The target is a DUF4265 domain-containing protein from Pseudomonadota.

Target sequence: MEKIAFALDIDGDWPPVATEHVWCEKTGSVYELHNAPFFIQCLALGDKFTAEPDPVNGCIFDFVVVEPSGHSLAWIIERAGLKFDDHAHELSSLGLRVEGFPRFDLFAVDVPASVDSDAVNALMDRLESLGFALAFPVWRH

Starting nanobody, numbered sequentially rather than by an antibody scheme: QLQLVESGGGLVQAGGSMRLSCAASQNINAYNVGWHRQAPGKQRELVAKIKRRGTNYADSVKGRFTISRDNTKNTVYLQMNSLKVEDTAVYYCAAYSSFREKTAWGQGTQVTVSS

The predicted pose of the binder on its target:
């Protein structure tokens, strides 16, 4: 288990950081992602990917997913007047895993491959209708 | 910056078919993507939209147009069948997200339907 840094592409004011560190397991030349990212695009928990860390700073600038895990990833920002914690039971009852980044009112939602597609899509539609800001950097459901 | 480039427009006879492409410079999965069109002297209107799950169409194009997405190529398509003179317009691709409340627009591609 290794902590790996990814270089992030900043567009205006987002993401608010230049790198993100994630936990990976490396087997030969292949990495497997072991936590849900908050800013890294196109990579979900359990994905296997290849990359060449920069020889000087160790950051990954580019990667190729070689074996998708079947997981999906959503990002949610808690807007003023909304409380994501009010919905935590619903997410956990579907088997979704949520990690928070309180500084940015940001939540990363891991969706395991086994989760029912209609159920998770209905939940996401309902959260959007309530006014939460959502993104779907990886959506396989 | 997300950049969008439309292609595939041109001249086509009424009743004909045409496929437009919208190529994105980065991951399009994070966005809802729509095709809009603007005829001369008219306001730009939404024609088709593709979301995380599902599609939506303007009434004037239902059954004739199909929007689709290839996430491995970061490209969204608009298949236009049974074209009418009234479909003549500049067609624009737009990507938008509630997450950042940000919309990126392409430059547009001309579609001309002759009778």
């Amino acid at each position: 288990m290794e902590k790996i840094a990814f270089a992030l592409d900043i567009d205006g004011d987002w993401p608010p950081v230049a790198t993100e560190h994630v936990w990976c397991e490396k087997t030969g030349s292949v990495y497997e992602l072991h936590n849900a990212p908050f800013f890294i695009q196109c990579l979900a928990l359990g994905d296997k990917f290849t990359a060449e860390p920069d020889p000087v700073n160790g950051c990954i600038f580019d990667f190729v997913v070689v074996e998708p895990s079947g997981h999906s990833l959503a990002w949610i920002i808690e807007r003023a007047g909304l409380k994501f914690d009010d919905h935590a039971h619903e997410l956990s009852s579907l088997g979704l895993r949520v990690e928070g980044f309180p500084r940015f009112d940001l939540f990363a939602v891991d969706v395991p491959a086994s989760v029912d597609s209609d159920a998770v899509n209905a939940l996401m539609d309902r959260l959007e209708s309530l006014g939460f800001a959502l993104a779907f950097p990886v959506w396989r459901h | 910056q997300l950049q969008l480039v439309e292609s595939g427009g041109g001249l086509v006879q009424a009743g004909g078919s045409m496929r437009l492409s919208c190529a994105a410079s980065q991951n399009i999965n994070a966005y809802n993507v729509g095709w809009h069109r603007q005829a001369p002297g008219k306001q730009r209107e939404l024609v088709a939209k593709i979301k995380r799950r599902g599609t939506n169409y303007a009434d004037s194009v239902k059954g004739r147009f199909t929007i689709s997405r290839d996430n491995t190529k970061n490209t969204v398509y608009l298949q236009m069948n049974s074209l009418k003179v009234e479909d003549t317009a500049v067609y624009y691709c737009a990507a938008y997200s509630s997450f950042r409340e940000k919309t990126a627009w392409g430059q547009g591609t001309q579609v001309t339907v002759s009778s």

All structures and binding effects described here are computed predictions, not laboratory measurements.

## Round 1: R52L/F99W

Arg52, in the binder's CDR2, forms salt bridges with target Asp125 and Glu128, hydrogen-bonds to Asn121 and lies against Phe136 and Trp139. Phe99, in CDR3, sits among the target's Trp14, Trp75, Ile77, Leu106, Leu134 and Ala135.

Per the model, R52L/F99W probably lowers affinity, so the starting design remains the parent. No reliable complex emerges. Leucine cannot pair with acids and tryptophan may crowd the hydrophobic pocket, but either mutation could be responsible.

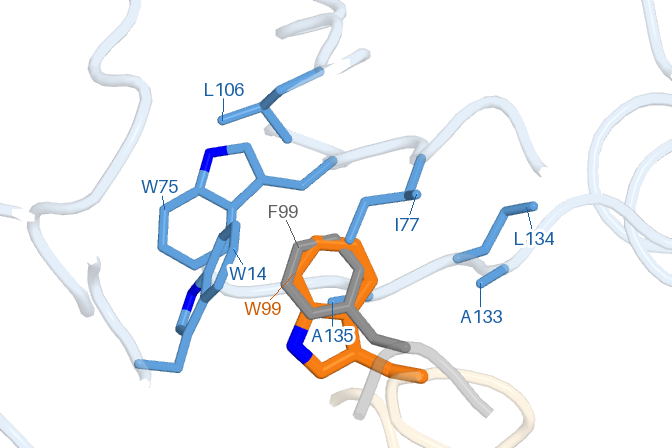
F99W near target Trp14, Trp75 and Ile77, with the old side chain gray, the new one orange and target residues blue. Each close-up shows one of several predicted models, with close polar atoms joined by dashes; the text counts only contacts that most of the models share.

## Round 2: R53K

Arg53 in CDR2 pairs with target Asp118 and rests on Asn121.

If the binder undergoes R53K, the complex is predicted to form about as readily, and the parent stays. Lysine keeps the Asn121 contact without the salt bridge, suggesting that the bridge contributes little.

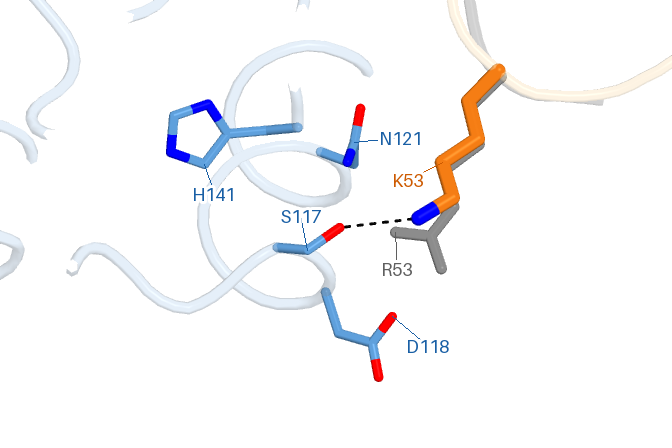
R53K beside target Asp118 and Asn121.

## Round 3: S98E

Ser98 in CDR3 hydrogen-bonds to the backbone of target Leu134, while its own backbone bonds to target Arg79.

As far as predicted binding goes, S98E is beneficial, and it is carried forward. Glu98 keeps only the Arg79 bond. In CDR1, Asn29 and Ala30 settle against target Pro137 as Asn27 loses its bond to that proline's backbone. The gain may reflect this shift or a general attraction to Arg79, though no new salt bridge appears.

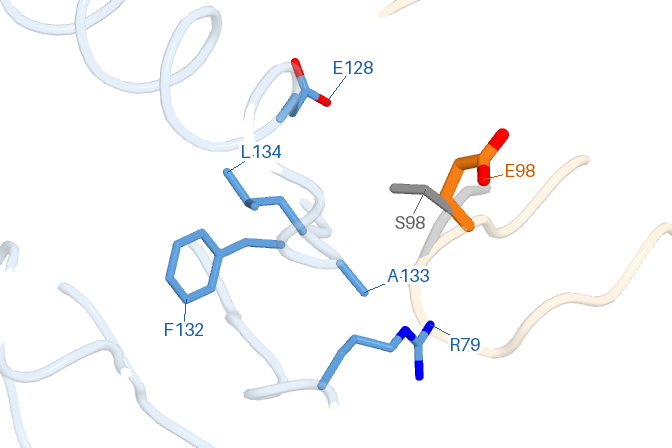
S98E with target Arg79 and Leu134.

## Round 4: N29V/R53H/R100I

Binder Asn29 touches target Cys42 and Pro137 and bonds to the proline's backbone, while Arg53 still meets target Asp118 and Asn121. Arg100 in CDR3 forms salt bridges with target Asp11 and Asp13, bonds to the Asp11 backbone and leans on Trp14.

At a glance, N29V/R53H/R100I seems to hurt modelled binding, and it is dropped. The new side chains retain only packing, against target Pro137, Asn121 and Trp14 respectively, and binder Ala30 leaves Pro137. The polar losses may add up, but cannot be weighed separately.

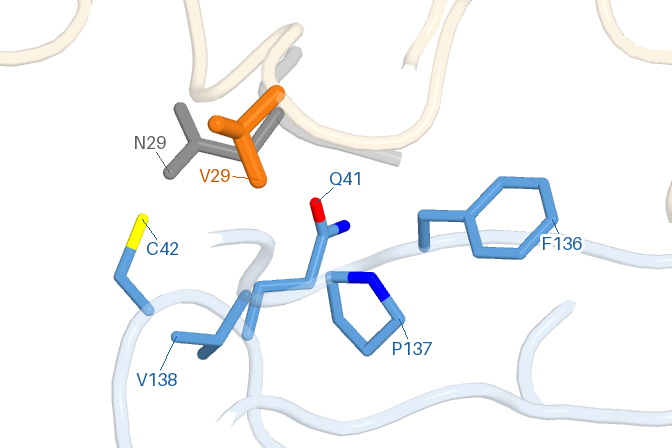
N29V near target Cys42 and Pro137.

## Round 5: N29A/R53D

These mutations replace the same Asn29, against target Cys42 and Pro137, and Arg53, against target Asp118 and Asn121.

The N29A/R53D variant is expected to bind more strongly than the parent, and takes its place. The backbones of binder Ala29 and Asn27 now bond to target Gln41, Ala30 packs against that glutamine, and binder Gln26 reaches target Asp9. Asp53 lies near the like charge of target Asp125, hardly an obvious advantage. A better-seated CDR1 is the plausible explanation, although neither mutation is tested alone.

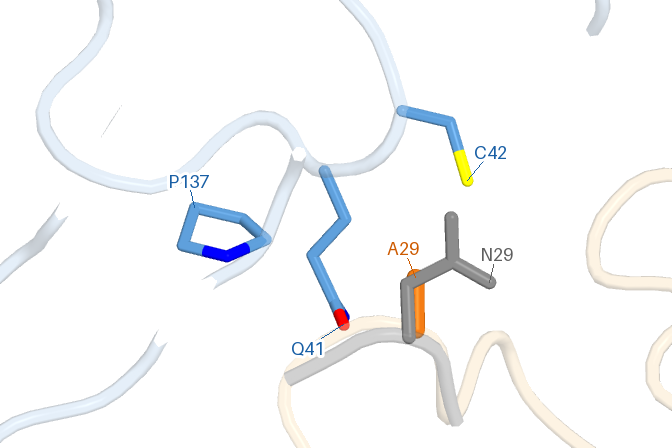
N29A with target Gln41, Cys42 and Pro137.

## Round 6: R52H/D53R/R100H

Arg52 engages the target helix at Asn121, Met124, Asp125 and Glu128, plus Phe136 and Trp139. Binder Asp53 is near Asp125, and Arg100 holds target Asp11, Asp13 and Trp14.

The model suggests that R52H/D53R/R100H lowers affinity, so the parent stands. His52 keeps just the aromatic contacts, and His100 touches Asp11 and Trp14 without salt bridges. Arg53 picks up target Asn121 and Trp139, and binder Lys51 pairs with Glu128, apparently without compensating. Histidine is short and mostly uncharged, so losing the helix at position 52 may be part of the cost.

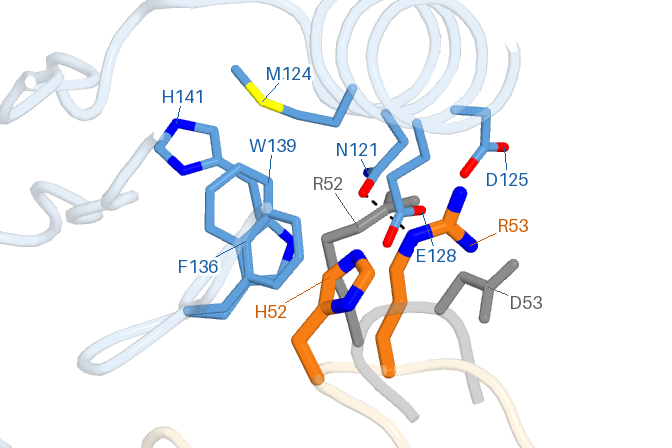
R52H/D53R facing target Asn121, Asp125, Glu128 and Trp139.

## Round 7: A29F/R100Y

Ala29 bonds through its backbone to target Gln41, and Arg100 lies along the target's acidic loop at Asp11, Asp13 and Trp14.

With A29F/R100Y, the complex is predicted to form far less readily. Phe29 only grazes target Phe136, while Tyr100 rests on Trp14 and bonds to Gln41. Binder residues 27, 29 and 30 lose their backbone bonds to Gln41, though Asn27 finds another bond to it. A bulky ring may be unseating CDR1, and the parent is kept.

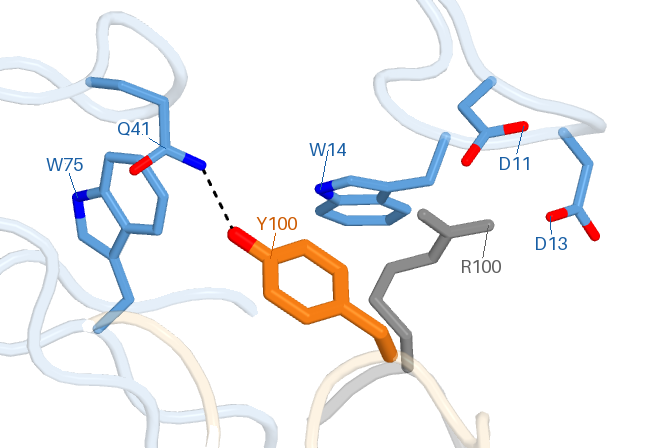
R100Y among target Asp11, Asp13, Trp14 and Gln41.

## Round 8: R100T

Here Arg100 changes alone, putting at stake its salt bridges to target Asp11 and Asp13 and its packing against Trp14.

For computed binding, R100T is roughly neutral, and the parent is unchanged. Threonine scarcely reaches those residues, and binder Phe99 loses target Leu134. The salt bridges thus look dispensable, perhaps because water competes well for charges on a loop.

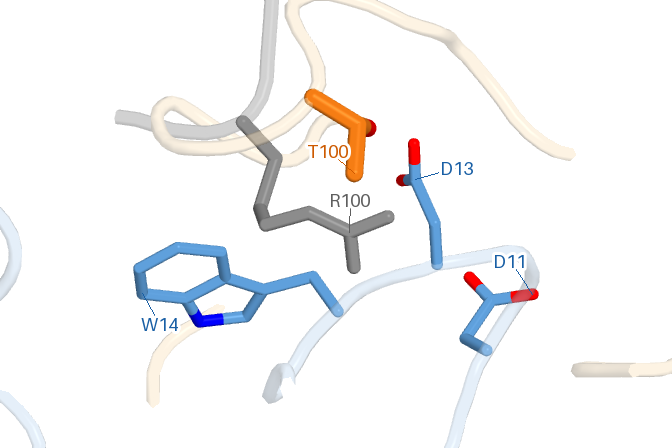
R100T beside target Asp11, Asp13 and Trp14.

## Round 9: R100E

This mutation reverses the charge of Arg100, the partner of target Asp11 and Asp13.

On a quick reading of the prediction, R100E seems to hurt binding, and it is not kept. Glu100 packs against target Asp13 and Trp14 and bonds to their backbones. Since uncharged threonine is tolerated, repulsion from the acidic loop is a likelier cause than the missing arginine.

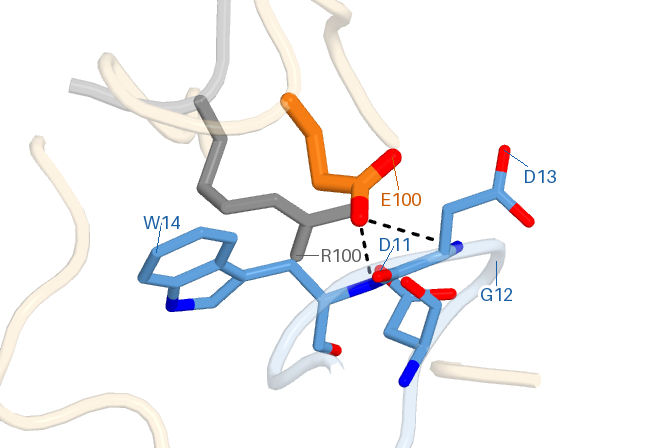
R100E by the target loop from Asp11 to Trp14.

## Round 10: E98W/F99L/E101Y

In CDR3, Glu98 holds target Arg79 by a backbone bond and Glu101 holds it by a salt bridge. Between them, Phe99 occupies the hydrophobic pocket.

The E98W/F99L/E101Y variant is expected to bind far more weakly than the parent, which stays. The model cannot place it with confidence, so contacts offer no explanation. Two new aromatic side chains might hinder the loop's fit.

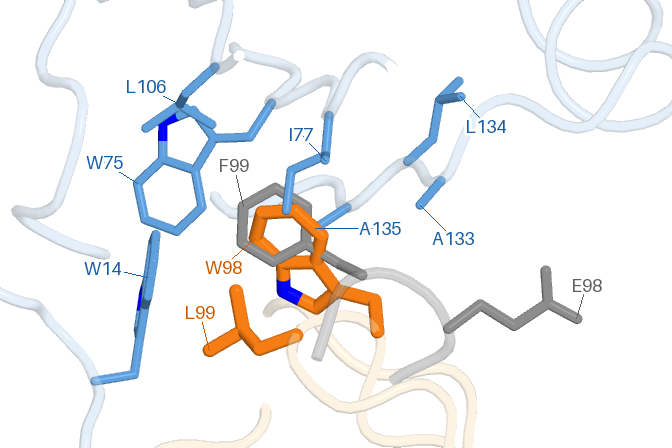
F99L and E98W with target Trp14, Trp75, Ile77 and Leu134.

## Round 11: I28N/A29V/E98D

Ile28 in CDR1 only brushes target Gln41. The backbones of Ala29 and Glu98 bond to target Gln41 and Arg79 respectively.

Per the model, I28N/A29V/E98D probably lowers affinity sharply, and it is set aside. Asn28 and Asp98 contact the target much as their predecessors do, but Val29 trades Gln41 for target Cys42 and Pro137. Binder Ala30 loses its packing with target Gln41 and Trp75, and Arg52 loses target Met124. Branched valine may displace CDR1, though the other mutations could also alter loop shape.

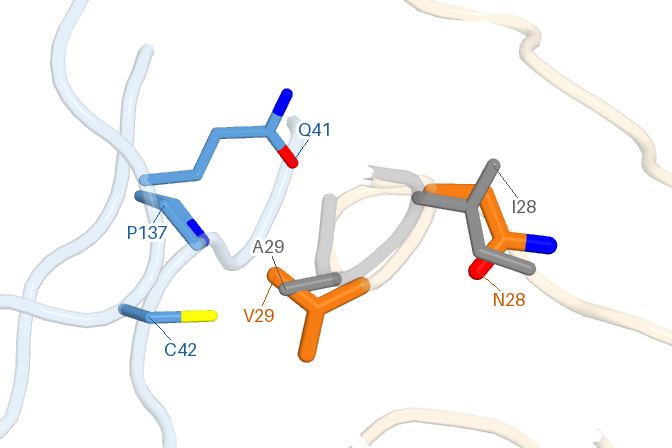
A29V and I28N near target Gln41, Cys42 and Pro137.

## Round 12: Q26Y/N27Y

Gln26 in CDR1 touches target Asp9 and bonds to the Ile10 backbone. Its neighbour Asn27 rests on target Gln41 and makes a backbone bond to it.

If the binder takes Q26Y/N27Y, the complex is predicted to form much less readily, leaving the parent in place. There is no trustworthy pose, so it is only a guess that two tyrosines are too bulky for this polar stretch.

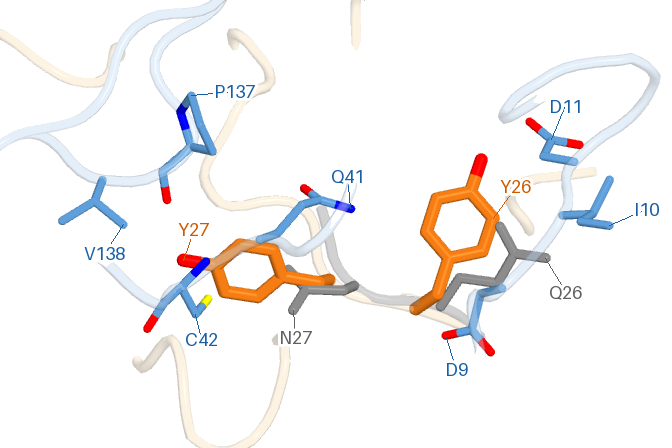
Q26Y/N27Y laid onto the parent's pose, near target Asp9, Ile10 and Gln41.

## Round 13: Q26R

Now Gln26 alone changes, beside target Asp9 and Ile10.

As far as modelled binding goes, Q26R is detrimental, and the parent stays. Yet Arg26 keeps the Ile10 bond and adds salt bridges to target Asp9 and Asp11, while binder Gln1 gains a backbone bond to Asp11. The contacts do not explain this result, a reminder that extra charge pairs need not pay.

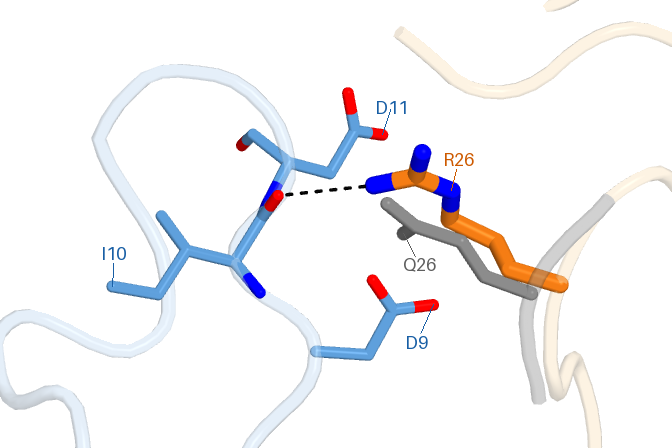
Q26R with target Asp9, Ile10 and Asp11.

## Round 14: A30F/R52W/F99M

Ala30 in CDR1 nestles against target Gln41, Trp75 and Pro137. Binder Arg52 grips the helix acids, and Phe99 fills the pocket.

The short verdict on A30F/R52W/F99M is that it seems to hurt predicted binding badly, so it is discarded. No dependable arrangement is found. Crowding at position 30 and lost charge at 52 are both plausible causes.

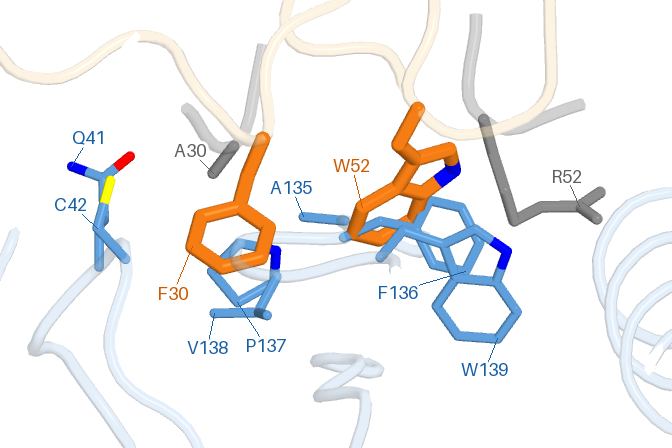
R52W and A30F laid onto the parent's pose, near target Gln41, Phe136, Pro137 and Trp139.

## Round 15: A30W/R52V/F99W

The same binder residues change: Ala30 by target Gln41, Arg52 by target Asp125 and Glu128, and Phe99 by target Trp14 and Ile77.

The A30W/R52V/F99W variant is predicted to bind far more weakly than the parent and is dropped. Again the pose is uncertain. Tryptophan presumably overfills alanine's space and valine cannot make salt bridges, but the blame cannot be divided.

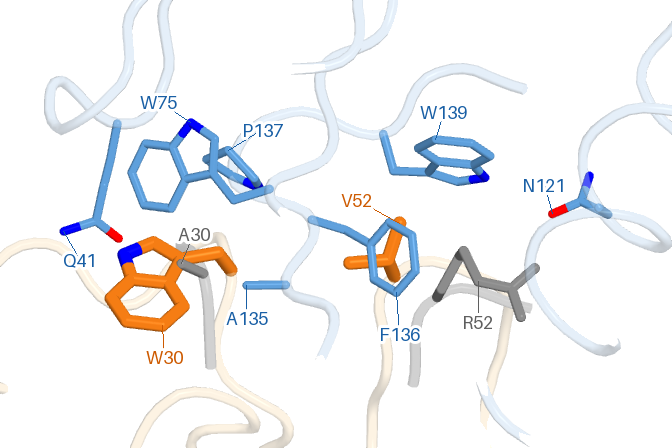
A30W and R52V laid onto the parent's pose, near target Gln41, Trp75, Asn121 and Trp139.

## Round 16: N27F/A29Y/F99I

Asn27 and Ala29 both make backbone bonds to target Gln41, while Phe99 contacts the pocket around target Trp75 and Ile77.

According to the model, N27F/A29Y/F99I probably reduces affinity greatly, and the parent is retained. Without a credible complex, the cause stays open. Aromatics in CDR1 are suspects, having accompanied a large predicted loss in every round that introduced them.

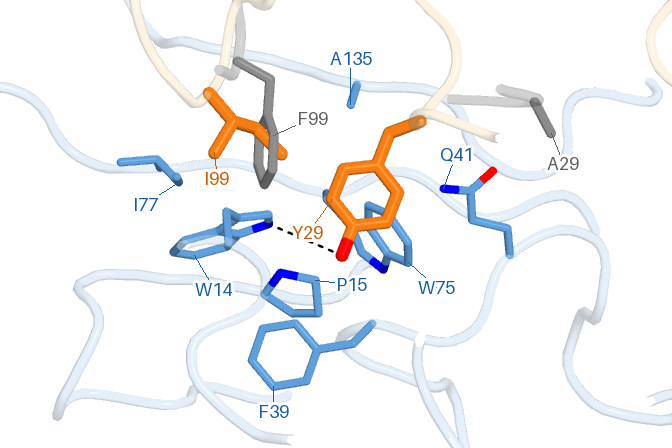
F99I and A29Y with target Trp14, Gln41, Trp75 and Ile77.

## Round 17: R52Q/F99W/R100L

Arg52 bridges to target Asp125 and Glu128, Phe99 sits in the pocket, and Arg100 pairs with target Asp11 and Asp13.

After R52Q/F99W/R100L, the complex is expected to form far less readily, so the parent holds. The model settles on no convincing pose. Because Arg100 can be spared, suspicion leans toward lost charge at 52 or added bulk at 99, neither of them isolated.

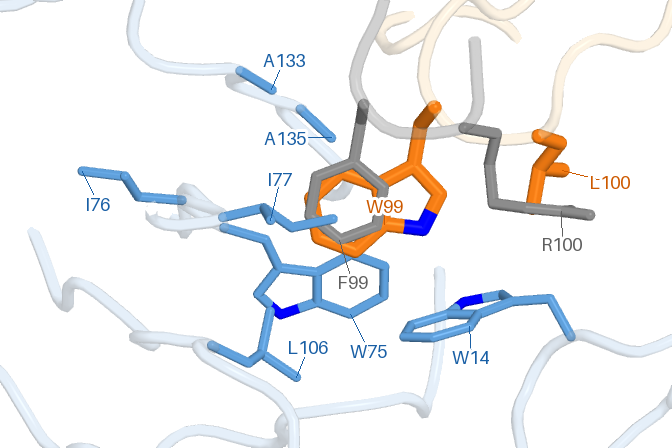
F99W and R100L near target Trp14, Trp75 and Ile77.

## Round 18: F99I/R100T/E101G

Phe99 contacts target Trp14, Trp75, Ile76, Ile77, Leu106, Leu134 and Ala135. Binder Arg100 engages the acidic loop, and Glu101 pairs with target Arg79.

For predicted binding, F99I/R100T/E101G is beneficial, and the variant becomes the parent. Ile99 touches Trp14, Ile77 and Ala135, Thr100 rests on Trp14, and Gly101 makes no lasting contact. Binder Glu98 gains packing against Leu134. This sparser set of contacts does not readily explain the gain. Glycine might let CDR3 relax, but the credit belongs to the combination.

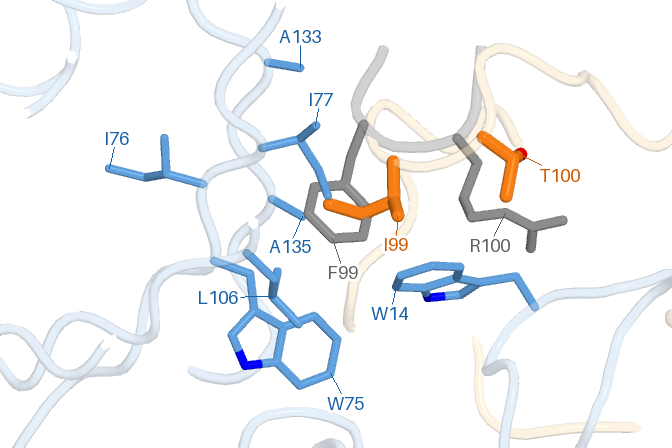
F99I and R100T with target Trp14, Ile77 and Ala135.

## What the target wants

The best design carries N29A/R53D/S98E/F99I/R100T/E101G. It is predicted to bind far better than the start, with a confidently modelled interface.

Final sequence: QLQLVESGGGLVQAGGSMRLSCAASQNIAAYNVGWHRQAPGKQRELVAKIKRDGTNYADSVKGRFTISRDNTKNTVYLQMNSLKVEDTAVYYCAAYSEITGKTAWGQGTQVTVSS

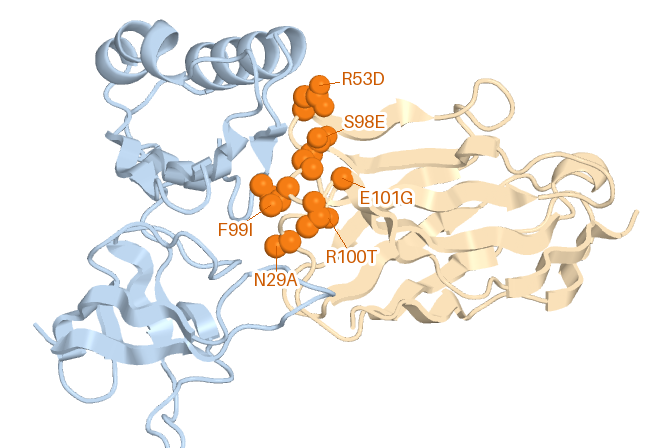
The whole final complex, with the target pale blue, the binder pale orange and side chains that differ from the start as orange spheres.

In CDR1, the predictions favor small side chains at 29 and 30, whose backbones join that of Asn27 in bonding to target Gln41. At 26 they prefer glutamine to arginine beside target Asp9 and Ile10. Framework Gln1 and Leu2 add contacts with target Gly12 and Asp11.

In CDR2, they favor Arg52, long enough to pack against target Met124, Phe136 and Trp139 while pairing with Asp125 and Glu128. Every variant replacing it fares worse, though always with other mutations present. Position 53 need not be positive.

In CDR3, they favor glutamate at 98, with its backbone bond to target Arg79, and a hydrophobic residue at 99 against target Trp14, Ile77 and Ala135. Isoleucine serves there alongside Thr100 and Gly101. The predictions argue against glutamate at 100 and, on the weaker evidence of combined mutations, against tryptophan at 99 and aromatic bulk at 26, 27, 29 and 30.